Designing an antibody against a Thoeris anti-defense 2-like protein

The target is a Thoeris anti-defense 2-like domain-containing protein, possibly just one domain of it.

Target sequence: MNIGEAIQALKSGKRVTREGWNGRGMFLILAGGYKVKKADLRAGGPINAEFLESRGLEEMEILPHIDMWTVNAHGRQAYLPGWLASQTDMLSEDWMIVE

The site combines a helix near the N-terminus, the loop after it, neighboring strands and the C-terminal tail. Our binder is an antibody Fv.

Starting design: VH: EVQLVQSGAEVKKPGASVKVSCKASGYTFTSEFSYWVRQAPGQGLEWIGEIFPSINLKNFNEKFKSRATLTVDTSTSTAYLELSSLRSEDTAVYYCARNSMPDYWGQGTLVTVSS VL: DIQMTQSPSSLSASVGDRVTITCKASQNFYNNLAWFQQKPGKAPKGLIRSASTLLSGVPSRFSGSGSGTDFTLTISSLQPEDFATYYCQQNSNTSSTFGQGTKVEIK

Predicted structure:
């Protein structure tokens, strides 16, 4: 698949990978697209209940975004909120749906 | 506007096959799943399978995998479900939909299997 | 395969009631859970995707919550037009499954 097809598969709730990522168990998912109430925010976060109160907001929107299940610098499985696509990723045609 | 228009009602005998069509418009057909569901009279929804045309990827409910064939004609933006070796239990309304979390549905096709 | 079990199978409620429908998965899947409404003789209509995301044009009295194996559809104030059967649906990379449905009737 090209990147356009991969994005449409993500919008179908599918997880996608590149051929070179698949052997390492790495994949992308579509996340977000919901609202979080002020009362439900984690204490001590950079966007917290006090910040929303200062803006007169009772909730905030988590915009749709692409996350990555990946491998960290220590070789452990990890979750990356907010995948940053490279030019190579965007122009690749080896995108595939995770089996 | 997104539309899915299905073929008309069919009456079949046991052991026959049926082919239901689903003509899509208003979106990029080759880059979306075409999703197939059936509903027997008075029963719930039952997933049959799905197809992603650009890579010819198909996923099936194991119950139907041996009897169901999913195809597309990309020149007419039409998806097809063929179900073979029909039984009376296959009497149902058959739906096509766009996307694996369906947002647009066809009008349904009644398939009646009776001797 | 992932099995989806809805509770209750049917319920009776009055206009204005808060209605709660649950859907339980046989195993964990990433929150690819959708809720559908179906009226007799009609195709299903989407309400919620990704467990909690309300679809465009769906009234705000509908909400979804849950994660892992346990999911809930809530109608905060039941309206006459909400008589229908409700289905949950899971979607994995290779399979999809519907719950058996919950029929909502006016008392």
């Amino acid at each position: 698949m090209n990147i356009g097809e991969a994005i449409q598969a993500l919008k179908s709730g599918k997880r996608v990978t590149r051929e070179g990522w698949n052997g390492r168990g790495m994949f992308l998912i579509l996340a977000g697209g919901y609202k979080v109430k002020k009362a439900d925010l984690r204490a001590g976060g950079p966007i917290n209940a006090e910040f929303l109160e200062s803006r007169g907001l009772e909730e905030m929107e988590i915009l749709p975004h692409i996350d990555m299940w990946t491998v960290n610098a220590h070789g452990r499985q990890a979750y990356l909120p907010g995948w940053l696509a490279s030019q190579t990723d965007m122009l690749s045609e080896d995108w595939m749906i995770v089996e | 506007e997104v539309q899915l228009v299905q073929s008309g009602a069919e009456v079949k005998k046991p052991g026959a096959s049926v082919k239901v069509s689903c003509k899509a418009s208003g979106y990029t057909f080759t880059s979306e799943f075409s999703y197939w569901v059936r509903q027997a009279p008075g029963q719930g929804l039952e997933w049959i399978g799905e197809i992603f045309p650009s890579i010819n990827l198909k996923n099936f409910n194991e119950k139907f995998k041996s009897r169901a064939t999913l195809t597309v004609d990309t020149s007419t933006s039409t998806a097809y479900l063929e179900l073979s070796s029909l039984r009376s239990e296959d009497t149902a309304v058959y739906y096509c939909a766009r996307n694996s979390m369906p947002d647009y549905w066809g009008q349904g096709t009644l398939v009646t299997v009776s001797s | 395969d992932i099995q989806m079990t809805q509770s209750p199978s049917s319920l009776s409620a009055s206009v204005g009631d808060r209605v709660t429908i649950t859907c339980k998965a046989s195993q964990n899947f990433y929150n690819n859970l959708a809720w559908f409404q179906q009226k007799p003789g009609k195709a299903p209509k989407g309400l919620i995707r990704s467990a909690s995301t309300l679809l465009s044009g769906v009234p705000s009295r509908f909400s979804g919550s849950g994660s892992g194996t346990d999911f809930t559809l809530t109608i905060s104030s039941l309206q006459p037009e909400d008589f229908a059967t409700y289905y949950c649906q899971q979607n994995s990379n290779t399979s999809s499954t519907f719950g058996q449905g919950t029929k909502v009737e006016i008392k």

Binder residues are marked HC (heavy chain) or LC (light chain), and unmarked residues belong to the target. Numbering runs sequentially along each chain. Every structure and outcome here is computed rather than measured. Each mutant is compared with the parent, the best design so far.

What's the binding verdict on LC Y30H/S52W? Prediction: favorable, stronger binding. In CDR-L1, the tyrosine rests against I29, while histidine only brushes I29 and R15. In CDR-L2, serine and tryptophan both just graze Y34. HC S100 gains a backbone hydrogen bond to S12, but the contacts don't reveal which change helps. Both go into the parent.

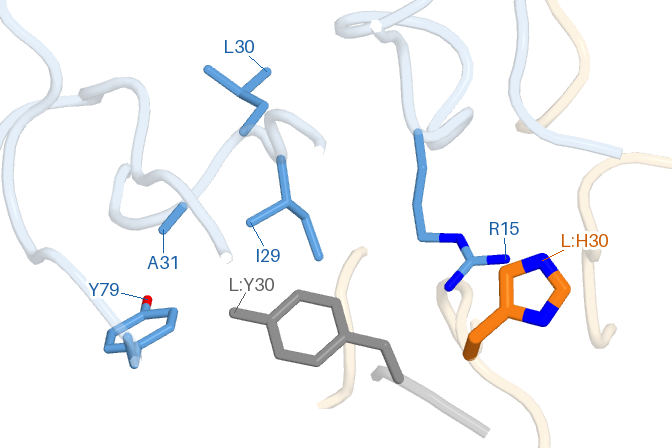
LC Y30H near R15 and I29, with the old side chain gray, the new one orange and target residues blue. Throughout, dashed lines are the polar contacts of just the one model drawn; the text counts only contacts that most of the models share.

Does HC F33T with LC S92Q bind more strongly, more weakly or the same? Prediction: much more weakly. In the parent, the CDR-H1 phenylalanine lies against S12, K14 and I97, and the CDR-L3 serine's backbone hydrogen-bonds to K14. The mutant has no reliable placement on the target, and either change could be responsible.

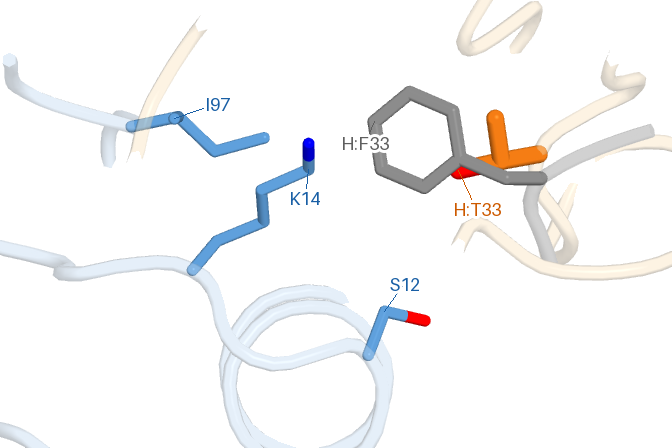
HC F33T beside S12, K14 and I97.

Is HC F33Q an improvement on the parent? Prediction: no, a large step backward. Replacing this ring alone is enough to leave the complex uncertain. A flexible, polar glutamine is probably a poor substitute against I97 and the hydrocarbon stem of K14.

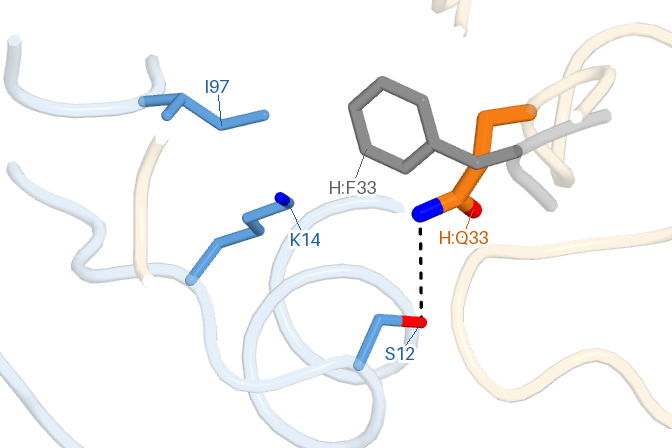
HC F33Q beside S12, K14 and I97.

What's the verdict on HC E32Y? Prediction: unfavorable, weaker binding. This CDR-H1 glutamate only skims Q8 and S12, yet with tyrosine the binding mode is unresolved. Such light contacts don't explain the loss.

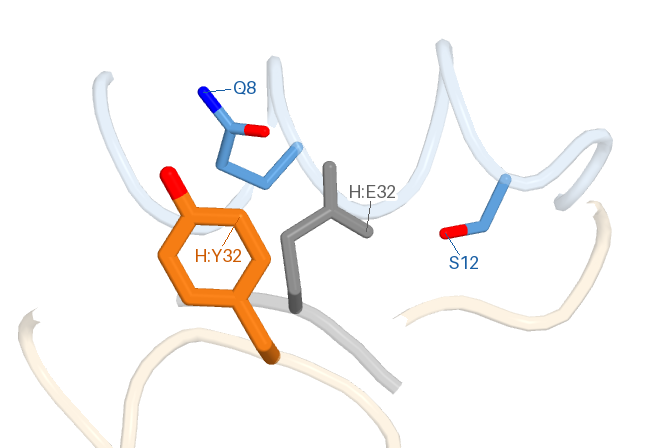
HC E32Y near Q8 and S12.

Stronger, weaker or unchanged: where does HC S31N fall? Prediction: about unchanged. Asparagine, like serine, just grazes E5 and Q8 from CDR-H1. HC F52 loses contact with M1 and LC R49 loses its hydrogen bond to K11, at little apparent cost. The parent keeps serine.

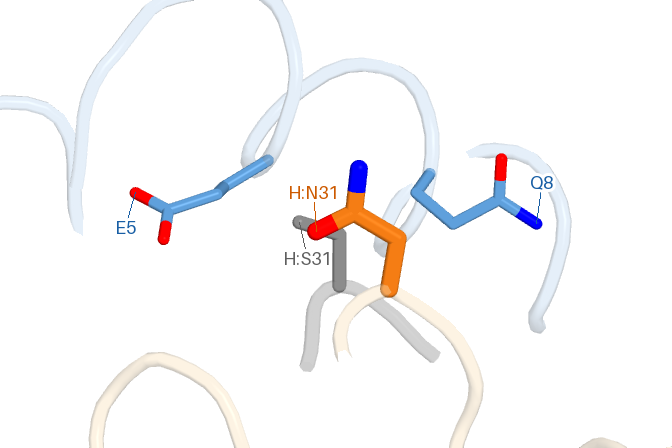
HC S31N near E5 and Q8.

Does HC S100K improve on the parent? Prediction: no, it is far worse. This CDR-H3 serine nestles against S12 and hydrogen-bonds to it through the backbone. With lysine, no dependable complex emerges. The long side chain may not fit, and its charge would sit close to K14.

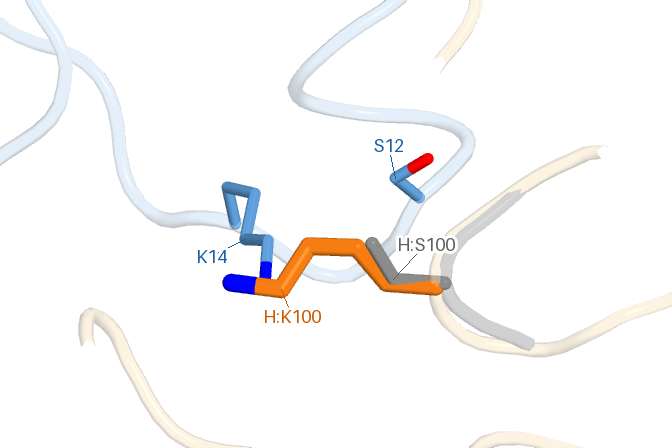
HC S100K laid onto the parent's pose, near S12 and K14.

How does binding fare with HC S54H? Prediction: unfavorably, much weaker. The CDR-H2 serine hydrogen-bonds to E5, and the histidine mutant finds no convincing position. A small hydroxyl probably meets that carboxylate at a distance and angle a bulky ring cannot match.

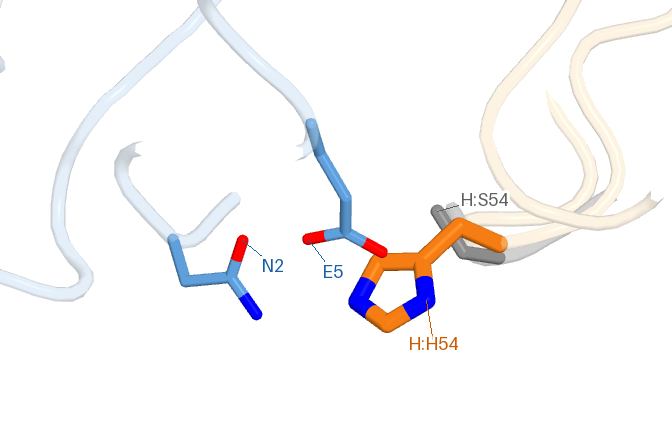
HC S54H laid onto the parent's pose, near N2 and E5.

Is HC S31T a stronger binder, a weaker one or neither? Prediction: a stronger binder. Where serine grazes E5 and Q8, threonine settles against Q8. Its added methyl plausibly supplies packing that asparagine does not. LC N93 also gains a backbone hydrogen bond to K14, while HC F52 lets go of M1. The change joins the parent.

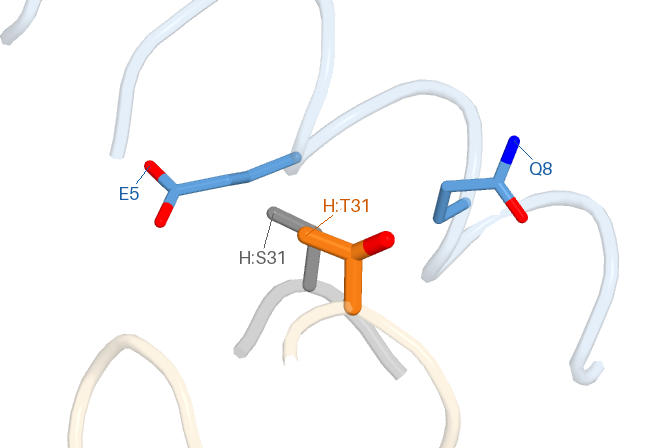
HC S31T near E5 and Q8.

Is HC S100D an improvement? Prediction: no, a big step backward. Aspartate might seem a natural partner for nearby K14, but serine's close fit against S12 gives way to an uncertain complex. Since both charges fare badly, limited room or the cost of burying a charge is the likelier explanation.

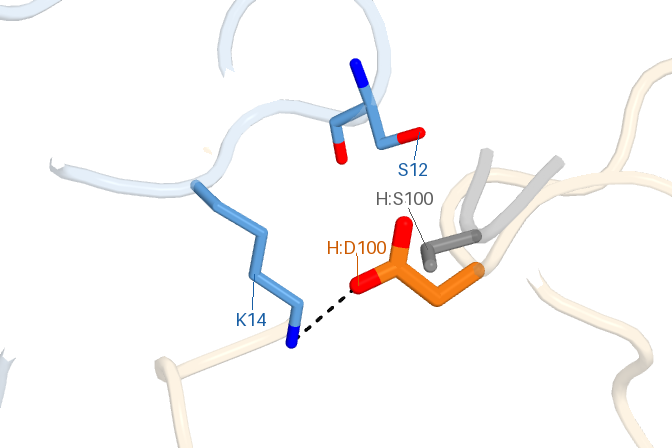
HC S100D near S12 and K14.

What's the verdict on HC F33Y/S100E? Prediction: unfavorable, far weaker binding. Both original residues touch S12, and the mutant cannot be placed reliably. Glutamate fits the pattern of charges faring badly at HC 100, so we can't tell whether tyrosine alone would be tolerated at HC 33.

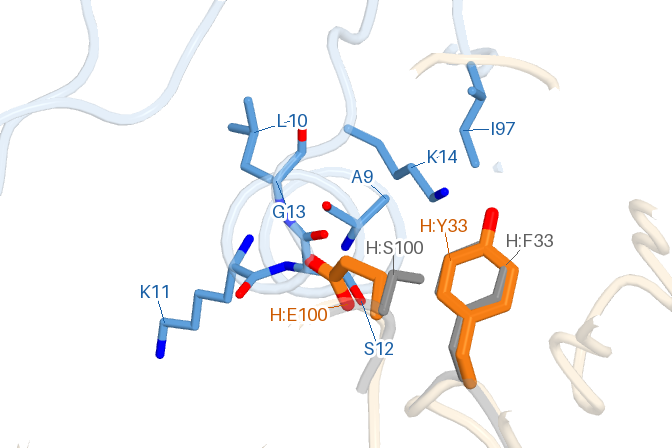
HC F33Y/S100E laid onto the parent's pose, near K11, S12, K14 and I97.

Which bin does LC N32M belong in: stronger, weaker or no change? Prediction: stronger. The CDR-L1 asparagine touches G13 and hydrogen-bonds to its backbone. Methionine gives up that bond but keeps the contact and reaches I29, while LC N93 adds packing against V98. Covering nonpolar surface seems to be worth more here than the hydrogen bond. The parent takes methionine.

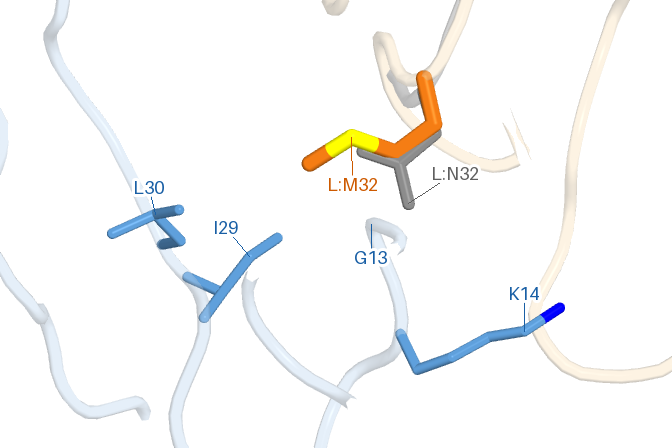
LC N32M near G13, K14 and I29.

Does HC E32S beat the parent? Prediction: no, it falls far behind. Glutamate now only brushes Q8, and serine makes no lasting contact. The larger differences are in CDR-H3, where HC N99 loses its bond to K11 and its packing against S12, and HC S100 loses its backbone bond to S12. Given the tyrosine result too, glutamate may help hold that loop in place.

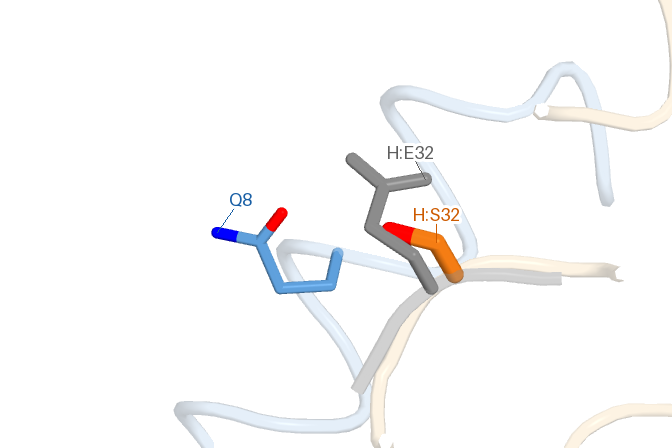
HC E32S near Q8.

What does HC I55N do to binding? Prediction: it weakens it greatly. The CDR-H2 isoleucine leans on M1, which asparagine hardly reaches, and HC S100 again loses its backbone bond to S12. A polar amide is probably a poor match for methionine's greasy side chain.

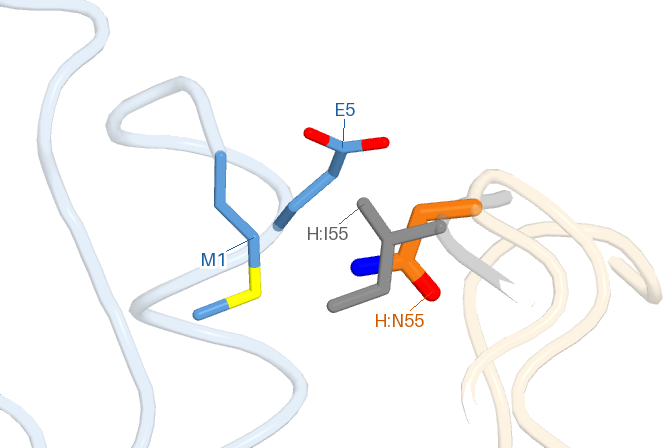
HC I55N near M1 and E5.

Stronger, weaker or the same for LC N93Y? Prediction: much weaker. This CDR-L3 asparagine fits against K14, R15, I97 and V98, hydrogen-bonding to the backbones of R15 and V98, and through its own backbone to K14. With tyrosine, the docking becomes unreliable. A large ring likely cannot reproduce the way a compact amide bridges loop and tail.

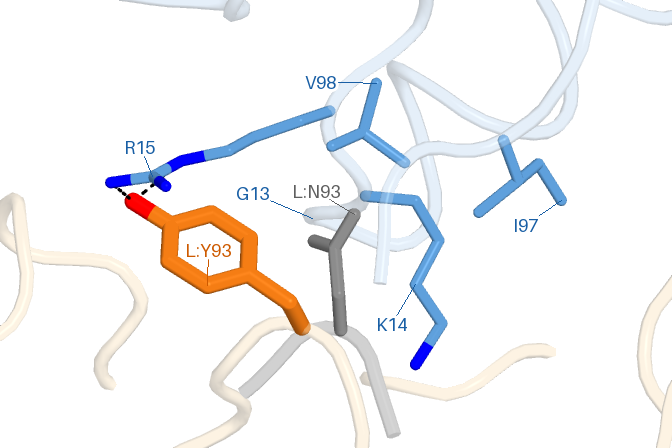
LC N93Y among K14, R15, I97 and V98.

Is HC N99Q an improvement? Prediction: no, a step backward. The CDR-H3 asparagine sits against S12 and hydrogen-bonds to it and to the K11 backbone. Glutamine only grazes these residues. The amide is the same, so the extra methylene presumably carries it out of position.

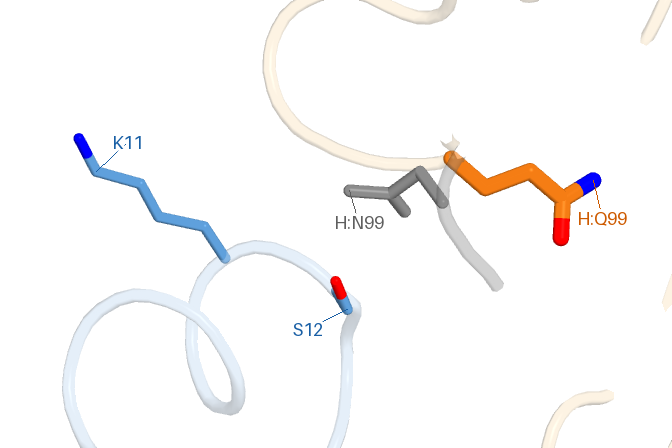
HC N99Q near K11 and S12.

What's the verdict on LC H30F? Prediction: favorable, stronger binding. In the current parent, histidine rests against R15. Phenylalanine keeps that contact and extends to F27 and I29. A nonpolar ring appears to suit this hydrophobic patch, which LC M32 also touches. The change is carried forward.

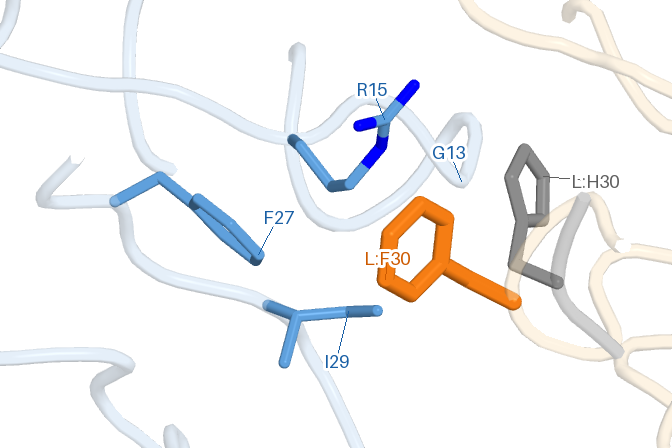
LC H30F near R15, F27 and I29.

Does LC R49E bind more strongly, more weakly or the same? Prediction: more weakly. This framework arginine hydrogen-bonds to the K11 backbone. Glutamate holds no steady contact, and HC F52 loses its packing against Q8. Shorter and negatively charged, glutamate cannot donate a hydrogen bond to a backbone carbonyl, which may explain part of the loss.

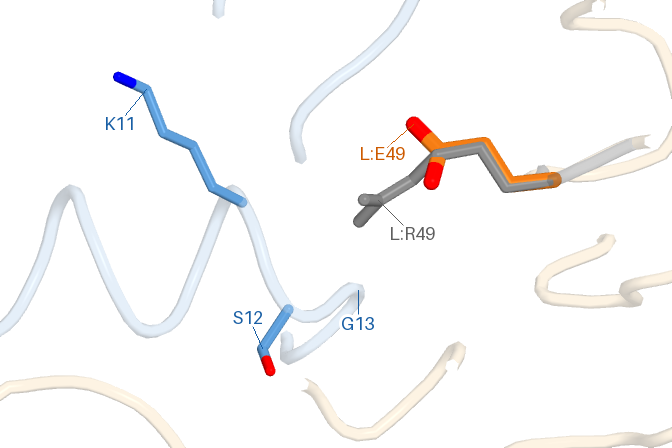
LC R49E near K11, S12 and G13.

Does HC S100T with LC M32Q improve on the parent? Prediction: no, it is a step backward. Threonine still hydrogen-bonds to S12, but no longer packs against it, and trades the hydrogen bond serine now makes to K14 for simple contact. Glutamine keeps G13 but loses methionine's reach to I29. LC S92 gains a backbone bond to K14, while HC N99 loses its bond to K11. The blame can't be divided between the changes.

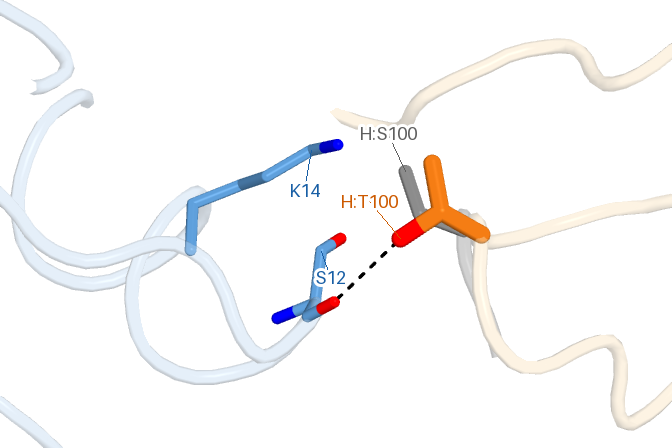
HC S100T near S12 and K14.

The best design carries HC S31T and LC Y30F/N32M/S52W. It is predicted to bind far better than the start, with a confidently modelled interface.

Final design: VH: EVQLVQSGAEVKKPGASVKVSCKASGYTFTTEFSYWVRQAPGQGLEWIGEIFPSINLKNFNEKFKSRATLTVDTSTSTAYLELSSLRSEDTAVYYCARNSMPDYWGQGTLVTVSS VL: DIQMTQSPSSLSASVGDRVTITCKASQNFFNMLAWFQQKPGKAPKGLIRSAWTLLSGVPSRFSGSGSGTDFTLTISSLQPEDFATYYCQQNSNTSSTFGQGTKVEIK

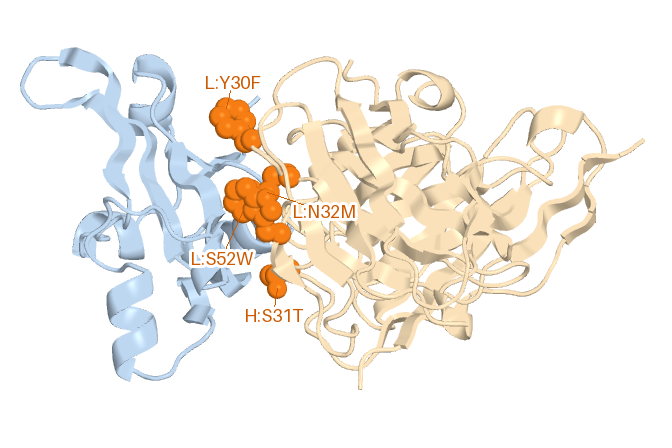
The final complex, with the target pale blue, the binder pale orange and side chains that differ from the start as orange spheres.

So what does this target want? Around K11 to R15, the predictions favor compact polar side chains with precise reach: asparagine at HC 99 and LC 93, and serine at HC 100. They also favor phenylalanine at HC 33 against S12, K14 and I97, and arginine at LC 49 for the K11 backbone. K14 also forms a salt bridge with HC E50 and a hydrogen bond with LC N91, though neither position is varied here.

Toward the edges, the predictions favor nonpolar contact: phenylalanine at LC 30 and methionine at LC 32 over I29, isoleucine at HC 55 against M1, and threonine at HC 31 against Q8. E5 is better served by serine than histidine at HC 54. LC W52 ends up against Y34, but its contribution is never isolated.

The predictions argue against charge at HC 100, extra bulk at the hydrogen-bonding asparagines HC N99 and LC N93, and polar amides at HC 33 or HC 55. They also favor keeping HC E32, which matters far more than its slight contact with the target suggests.